# Interface edits in a minibinder against a Butyrivibrio deacetylase

The target was a PgdA/CDA1 family peptidoglycan/xylan/chitin deacetylase from Butyrivibrio, possibly a single domain of it.

Target sequence: MGKKIALTFDDGPSTVTTPKVLEKLKKYDIVASFFLIADNINDESEKIVKECIAHGCEICNHAKTHSHMQTFTADEVREEIEYTDRAIEKITGYKPRFFRPPYIDVSQTMYDTINLPFICGIHGEDWEDSILAKERAEMILSQACDGSIILMHDFTDNDETVKALDIVIPELLAQGYEFVNISDLFKDGGVEPTVHSGIVYSNIHDTEPREPLC

Starting binder sequence: MREELFRKADIFFRIIKKRIKKKIEEFKELVKLFENSNDKEEKIEYFRLILEVINKLRMQRYQIKRVLKQLQ

Folding the sequences together gives this model.
Amino acid sequence: MGKKIALTFDDGPSTVTTPKVLEKLKKYDIVASFFLIADNINDESEKIVKECIAHGCEICNHAKTHSHMQTFTADEVREEIEYTDRAIEKITGYKPRFFRPPYIDVSQTMYDTINLPFICGIHGEDWEDSILAKERAEMILSQACDGSIILMHDFTDNDETVKALDIVIPELLAQGYEFVNISDLFKDGGVEPTVHSGIVYSNIHDTEPREPLC
Amino acid sequence: MREELFRKADIFFRIIKKRIKKKIEEFKELVKLFENSNDKEEKIEYFRLILEVINKLRMQRYQIKRVLKQLQ
Repeated sequence: MGKKIALTFDDGPSTVTTPKVLEKLKKYDIVASFFLIADNINDESEKIVKECIAHGCEICNHAKTHSHMQTFTADEVREEIEYTDRAIEKITGYKPRFFRPPYIDVSQTMYDTINLPFICGIHGEDWEDSILAKERAEMILSQACDGSIILMHDFTDNDETVKALDIVIPELLAQGYEFVNISDLFKDGGVEPTVHSGIVYSNIHDTEPREPLC
Repeated sequence: MREELFRKADIFFRIIKKRIKKKIEEFKELVKLFENSNDKEEKIEYFRLILEVINKLRMQRYQIKRVLKQLQ
């Protein structure tokens, strides 16, 4: 069985950056998974989401407001997730299968309340303006292995991440990786992702729970 | 395969070391700003920013633990 990896993007949809990401996916003929913020979904950005779907990309939940949810009550957590699930289902026709917490901030309440597997990923801190494409790519490549989930961001004007894709993608392809969406990463690896367990997956084979902030 | 993992870990360590040094300098600067402030609201903001730096160091600790596990 060959090596597999999932490329993922947080904080979209962006009418500026997400199309640039999609252009790279088409260039290299690979798929990815997008964790959407519901508040970023509108009539214009929805069109870009549909283009990602048409290319074969998976759409996942990144909450509604991108708040630090670790202080939320169960009802506030539920509203963030369910609103976003409904917004995504309206576009895709199906419920998202994965959740990535904003800031990767987690609480026991979130673990107990959210009925989706939690996703993190290996990253190069691509939210820091001073870290340019080459270092973003180098950091990811130094961590990548079979079953890895790559965490990047497609928020507006994150062009250094778009540039980094021209390094990360061809290098991993040359190493024999197949890029799959998160659902297929777990399926192909024979792993049923857990819910309510406290595991926040950066690799499909992760088994250790992440300690909650509270 | 094991030798390649150690070579990748060396690359990772060189990068993460630089990033941790930067966060430590940010922490020191914020502590100075907190200590030199005479405004209560400003002090609260500096304290909040210090907490953010600590949370980013926690994230980097998690990355190091992950790389260590790959080597074991």

All structures and binding effects reported here came from computation rather than measurement.

## 1. Ile11Arg/Arg14Phe

Ile11Arg/Arg14Phe made predicted binding weaker than in the starting design, the initial template. In binder helix 1, Ile11 had rested against target Glu138 and Ser142, whereas arginine only grazed Ser142. Phe14 lost a marginal contact with target Glu138. Binder Arg19 gained packing against target Glu135, but binder Lys18 lost its salt bridge there, and binder Met59 lost its packing on target His123. Poorer packing at position 11 may have contributed, although neither edit was isolated.

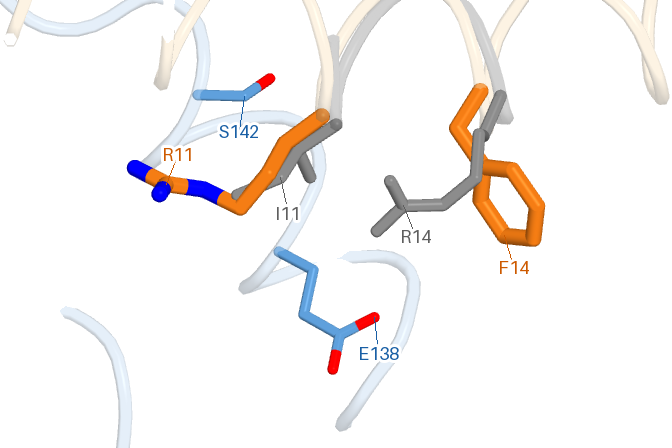
Ile11Arg/Arg14Phe with target Glu138 and Ser142, showing old side chains in gray, new ones in orange and target residues in blue. Each close-up shows one of several predicted models, with close polar atoms joined by dashes; a bond that most other predictions lack is treated as absent in the text.

## 2. Leu51His

With Leu51His, binding would probably have been unaffected. Neither residue made a lasting target contact from this helix 2 position, which may explain the tolerance. The template was kept.

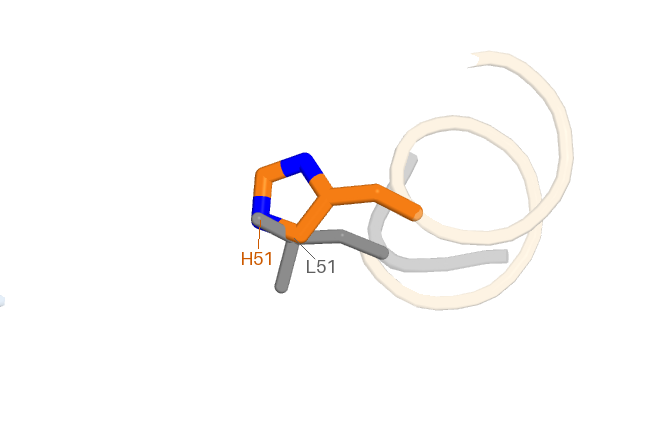
Leu51His, with no target residue near enough to draw.

## 3. Lys21Pro

Lys21Pro was predicted to perform like the template and was not adopted. Position 21 did not engage the target before or after, and proline's tendency to disrupt helices brought no evident penalty. Binder Lys18 again lost its salt bridge to target Glu135, suggesting that this pairing was dispensable.

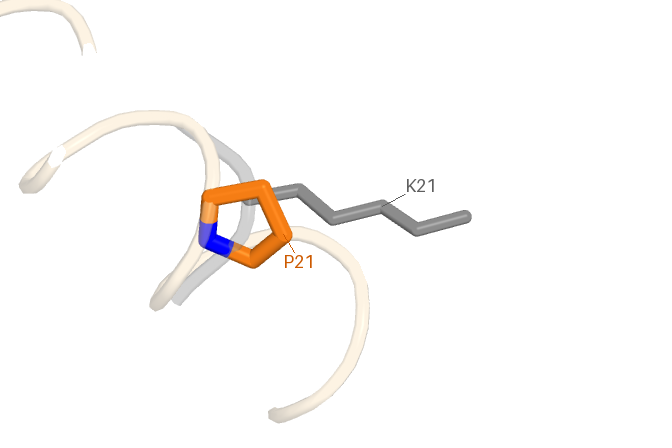
Lys21Pro, with no target residue within drawing range.

## 4. Phe12Trp/Lys18Tyr

When Phe12Trp/Lys18Tyr was made, computed binding went down sharply. Binder Phe12 had lain against target Met139 and Gln143, and binder Lys18 had paired with target Glu135. The variant could not be placed reliably on the target. Since that salt bridge appeared dispensable, crowding by the larger tryptophan was a plausible cause, though an effect of tyrosine was not excluded.

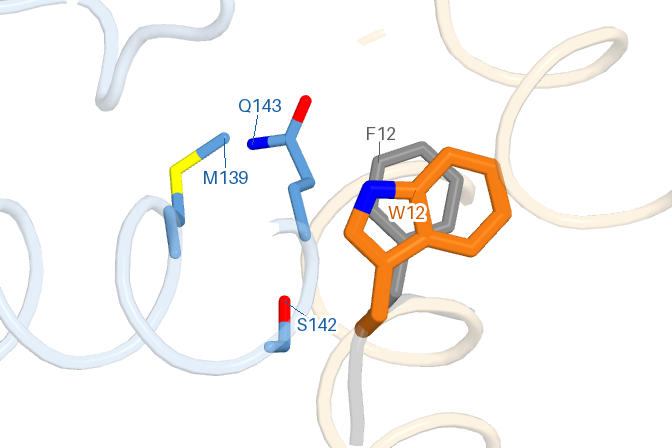
Phe12Trp with target Met139, Ser142 and Gln143.

## 5. Phe12Ala/Tyr62Gln

The Phe12Ala/Tyr62Gln variant's predicted grip was far looser than the template's, and no dependable bound arrangement emerged. The edits removed the aromatic rings that had covered target Met139 and Gln143 from helix 1 and target Arg210 from helix 2. Either loss could have been responsible.

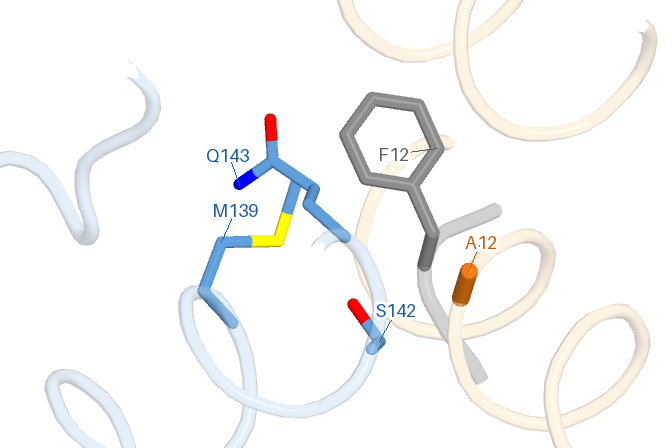
Phe12Ala with target Met139, Ser142 and Gln143.

## 6. Arg14Lys/Arg58Asp

Arg14Lys/Arg58Asp made little difference to predicted binding, and the template stayed. Binder Arg58 had hydrogen-bonded to the backbone of target Glu211 and leaned on target Leu213, which aspartate only brushed. Lys14 had no persistent partner, while binder Lys23 gained a salt bridge to target Glu125. Either the arginine contacts mattered little or the new bridge offset their loss.

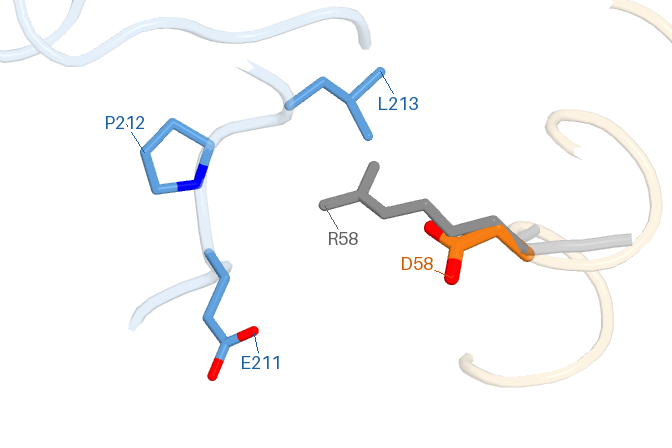
Arg58Asp with target Glu211, Pro212 and Leu213.

## 7. Ile54Leu/Asn55Leu

With Ile54Leu/Asn55Leu, binding was expected to improve, and this variant became the template. Binder Asn55 had lacked a stable partner, whereas Leu55 settled against Leu213 in a target loop. Position 54 made no lasting target contact with either residue. Burial of nonpolar surface between the leucines was the likeliest benefit, though the edits were not separated. The gain came despite binder Arg58 approaching the like-charged target Arg210.

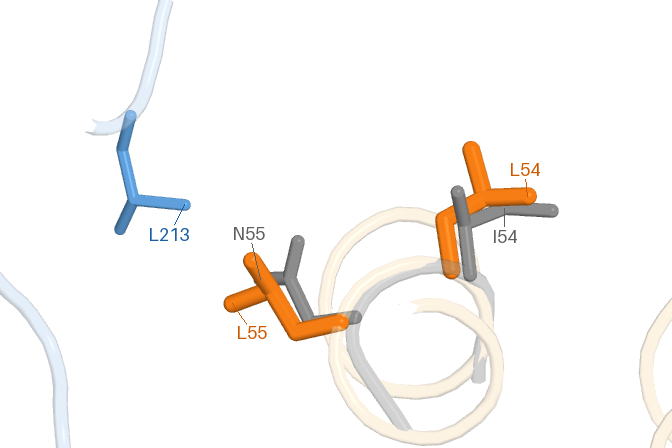
Ile54Leu/Asn55Leu with target Leu213.

## 8. Ile15Lys/Ile16Val

Ile15Lys/Ile16Val was predicted to underperform the template by a wide margin, with no trustworthy placement on the target. Binder Ile15 had nestled among Glu135, Glu138 and Met139 on a target helix, and binder Ile16 had also touched Met139. Although lysine might seem suited to the glutamates, both edits probably eroded the hydrophobic cover over the methionine.

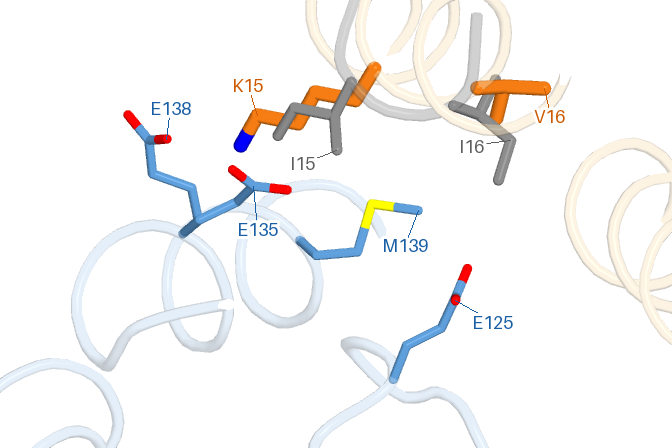
Ile15Lys/Ile16Val laid onto the template's pose, with target Glu125, Glu135, Glu138 and Met139.

## 9. Gln60Asn

When Gln60Asn was made, computed binding went up, and the edit joined Ile54Leu/Asn55Leu in the template. The shorter amide in helix 2 kept the hydrogen bond to target Glu125. Binder Lys23 switched its salt bridge from target Glu128 to Glu125, and binder Arg58 no longer sat close to target Arg210. A better fit around this acidic loop and reduced repulsion may both have helped.

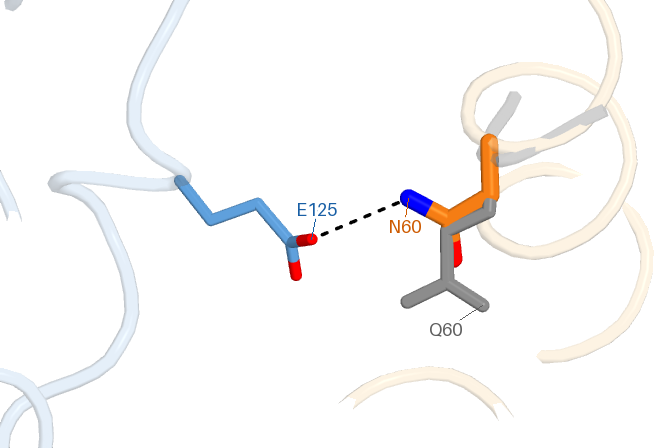
Gln60Asn with target Glu125.

## 10. Glu52Thr

The Glu52Thr variant's modelled grip was much looser than before, and its position on the target became uncertain. Binder Glu52, in helix 2, had only skimmed target His68, so the contacts did not explain a loss this large.

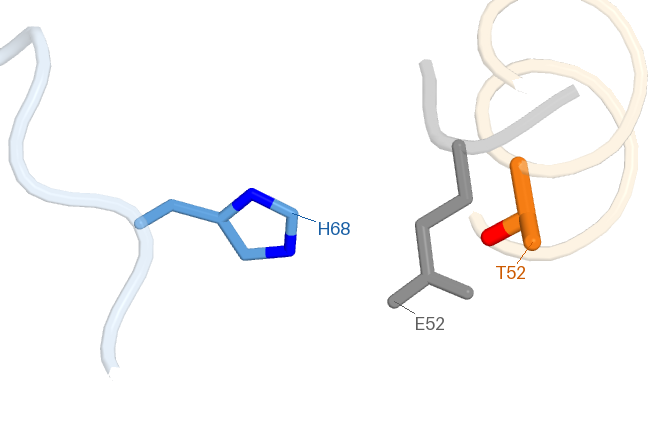
Glu52Thr with target His68.

## 11. Tyr62Asn

Tyr62Asn made predicted binding far weaker and left no reliable complex. Binder Tyr62 had lain against target Arg210. An aromatic ring offers arginine a broad surface and can attract its positive charge, which a small amide probably could not reproduce. This agreed with step 5, where glutamine had replaced the same ring.

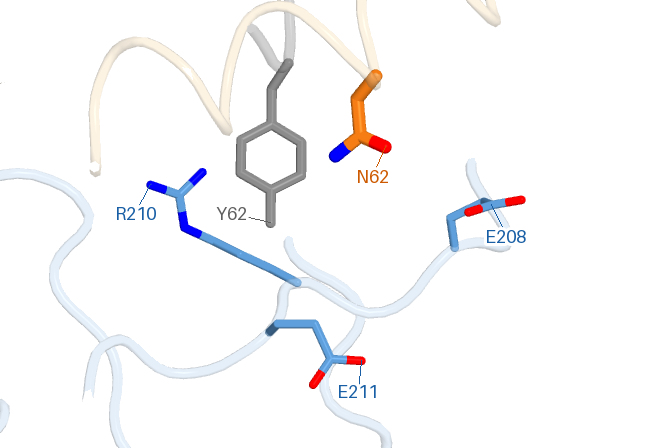
Tyr62Asn with target Glu208, Arg210 and Glu211.

## 12. Lys56His

With Lys56His, binding was expected to be severely compromised. Binder Lys56 had formed a salt bridge from helix 2 to target Glu128, whereas histidine touched and hydrogen-bonded to target Glu125. Binder Lys23 lost its bridge to Glu125, and binder Gln63 lost its hydrogen bond to the backbone of target His123. Binder Arg58 again approached target Arg210, while binder Ile15 gained packing on target Glu138. The shorter, mostly neutral histidine apparently matched the acidic loop less well than lysine.

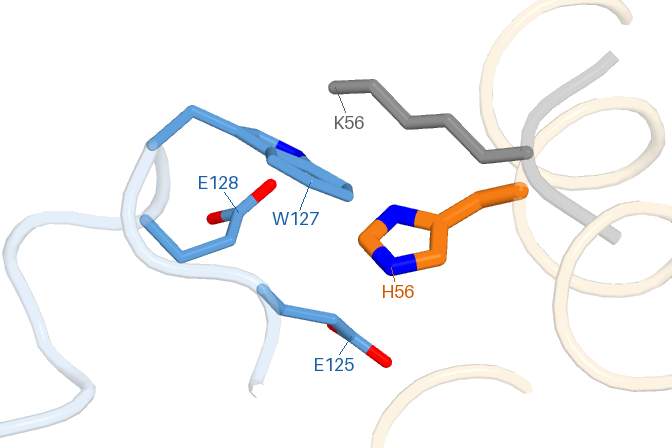
Lys56His with target Glu125, Trp127 and Glu128.

## 13. Leu55Asn/Arg58Gln

Leu55Asn/Arg58Gln was predicted to underperform the template. Binder Leu55, which by then lay against target Asp105 and Leu213, gave way to an asparagine that scarcely reached Leu213. Gln58 kept neither of arginine's contacts with target Glu211 and Leu213. Because replacing Arg58 had been tolerated in step 6, loss of the leucine was the more likely cause.

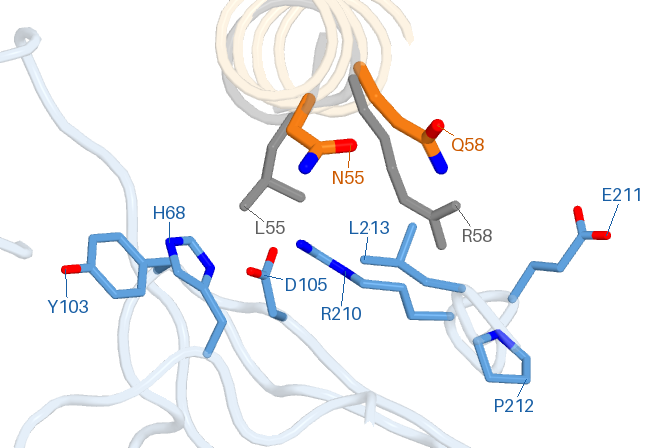
Leu55Asn/Arg58Gln with target His68, Tyr103, Asp105, Arg210, Glu211, Pro212 and Leu213.

## 14. Lys8Ile/Leu55Phe

When Lys8Ile/Leu55Phe was made, computed binding fell steeply and no credible docking remained. Binder Lys8 had rested on target Ser142 and hydrogen-bonded to the backbone of target Ala144, a bond that an isoleucine side chain cannot form. Phenylalanine may also have been too bulky beside target Asp105 and Leu213. The two effects could not be separated.

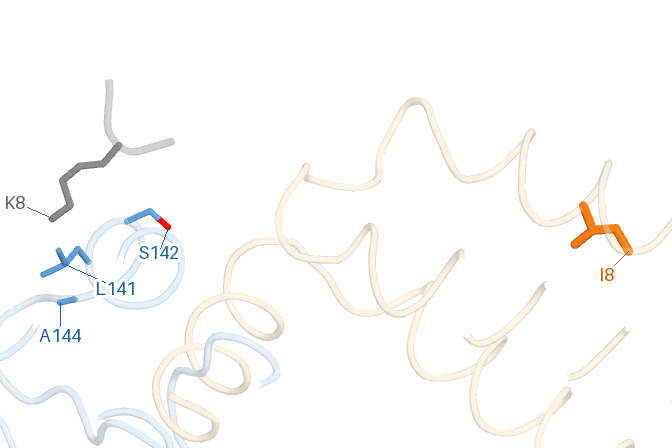
Lys8Ile laid onto the template's pose, with target Leu141, Ser142 and Ala144.

## 15. Ile16Val/Gln70Glu

The Ile16Val/Gln70Glu variant's predicted grip was far looser, and its binding mode was unresolved. Valine shortened a side chain that had reached target Met139, as in step 8, but was never tested alone. Binder Gln70 had hydrogen-bonded to the backbone of target Gln143. If its amide was the donor, glutamate could not have filled that role.

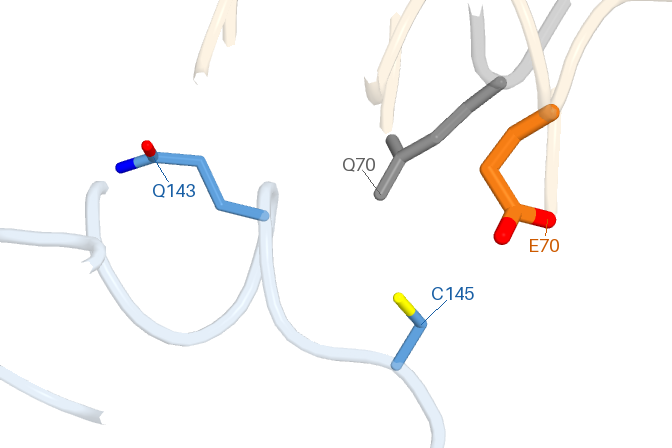
Gln70Glu with target Gln143 and Cys145.

## 16. Ile20Val

Ile20Val made predicted binding much weaker. Neither residue held a target contact from this helix 1 position, but binder Met59, on helix 2, lost its packing against target His123. The smaller side chain may have altered how the binder's helices fitted together, although the contacts did not establish this.

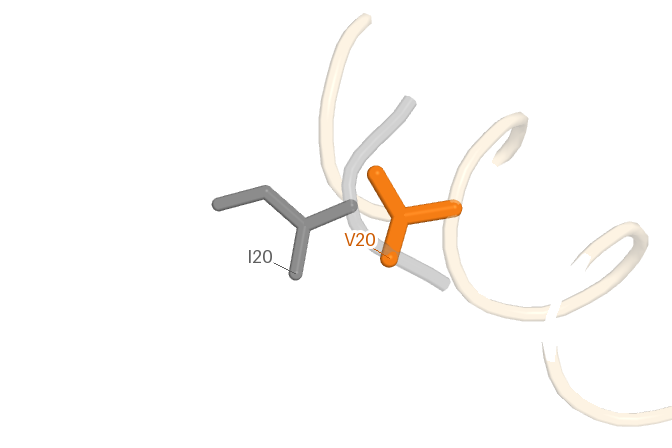
Ile20Val, with no target residue close enough to show.

## Final design and interface preferences

The best design carried Ile54Leu/Asn55Leu/Gln60Asn and was predicted to bind far better than the starting binder.

Final binder sequence: MREELFRKADIFFRIIKKRIKKKIEEFKELVKLFENSNDKEEKIEYFRLILEVLLKLRMNRYQIKRVLKQLQ

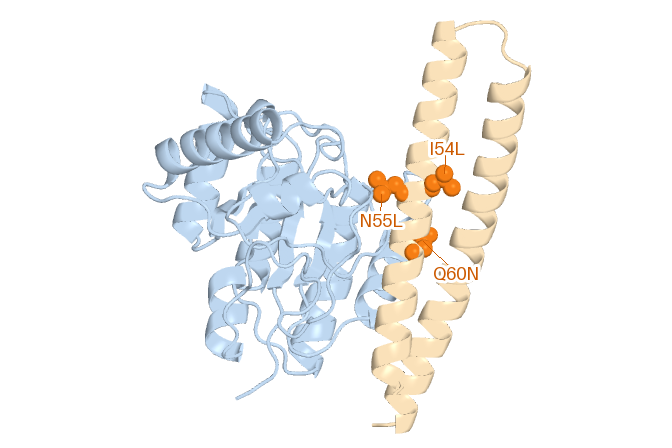
The final complex, with the target in pale blue, the binder in pale orange and side chains that differ from the start as orange spheres.

On binder helix 1, the predictions favored hydrophobic Phe12, Ile15 and Ile16 around target Met139, with binder Ile11 and Lys8 beside target Ser142, although this evidence came from paired edits. Facing target Glu125 and Glu128, they favored a long, positive side chain at binder position 56 and a short amide at 60. Binder Arg19 and Lys23, never edited, supplied further positive charge there.

Elsewhere on helix 2, the predictions favored leucine at 55 against target Asp105 and Leu213, an aromatic ring at 62 against target Arg210 and, less certainly, a neutral amide at 70. Binder Met59, Gln63 and Arg66 also contacted target loops but went untested, while binder positions 14, 21, 51 and 58 tolerated some change.

The predictions argued against amides at 62 and histidine at 56 and, more tentatively, against positive charge at 11 or 15 and much larger or smaller residues at 12 or 55. They also favored keeping binder Ile20 and Glu52, where single edits were costly despite little or no direct contact with the target.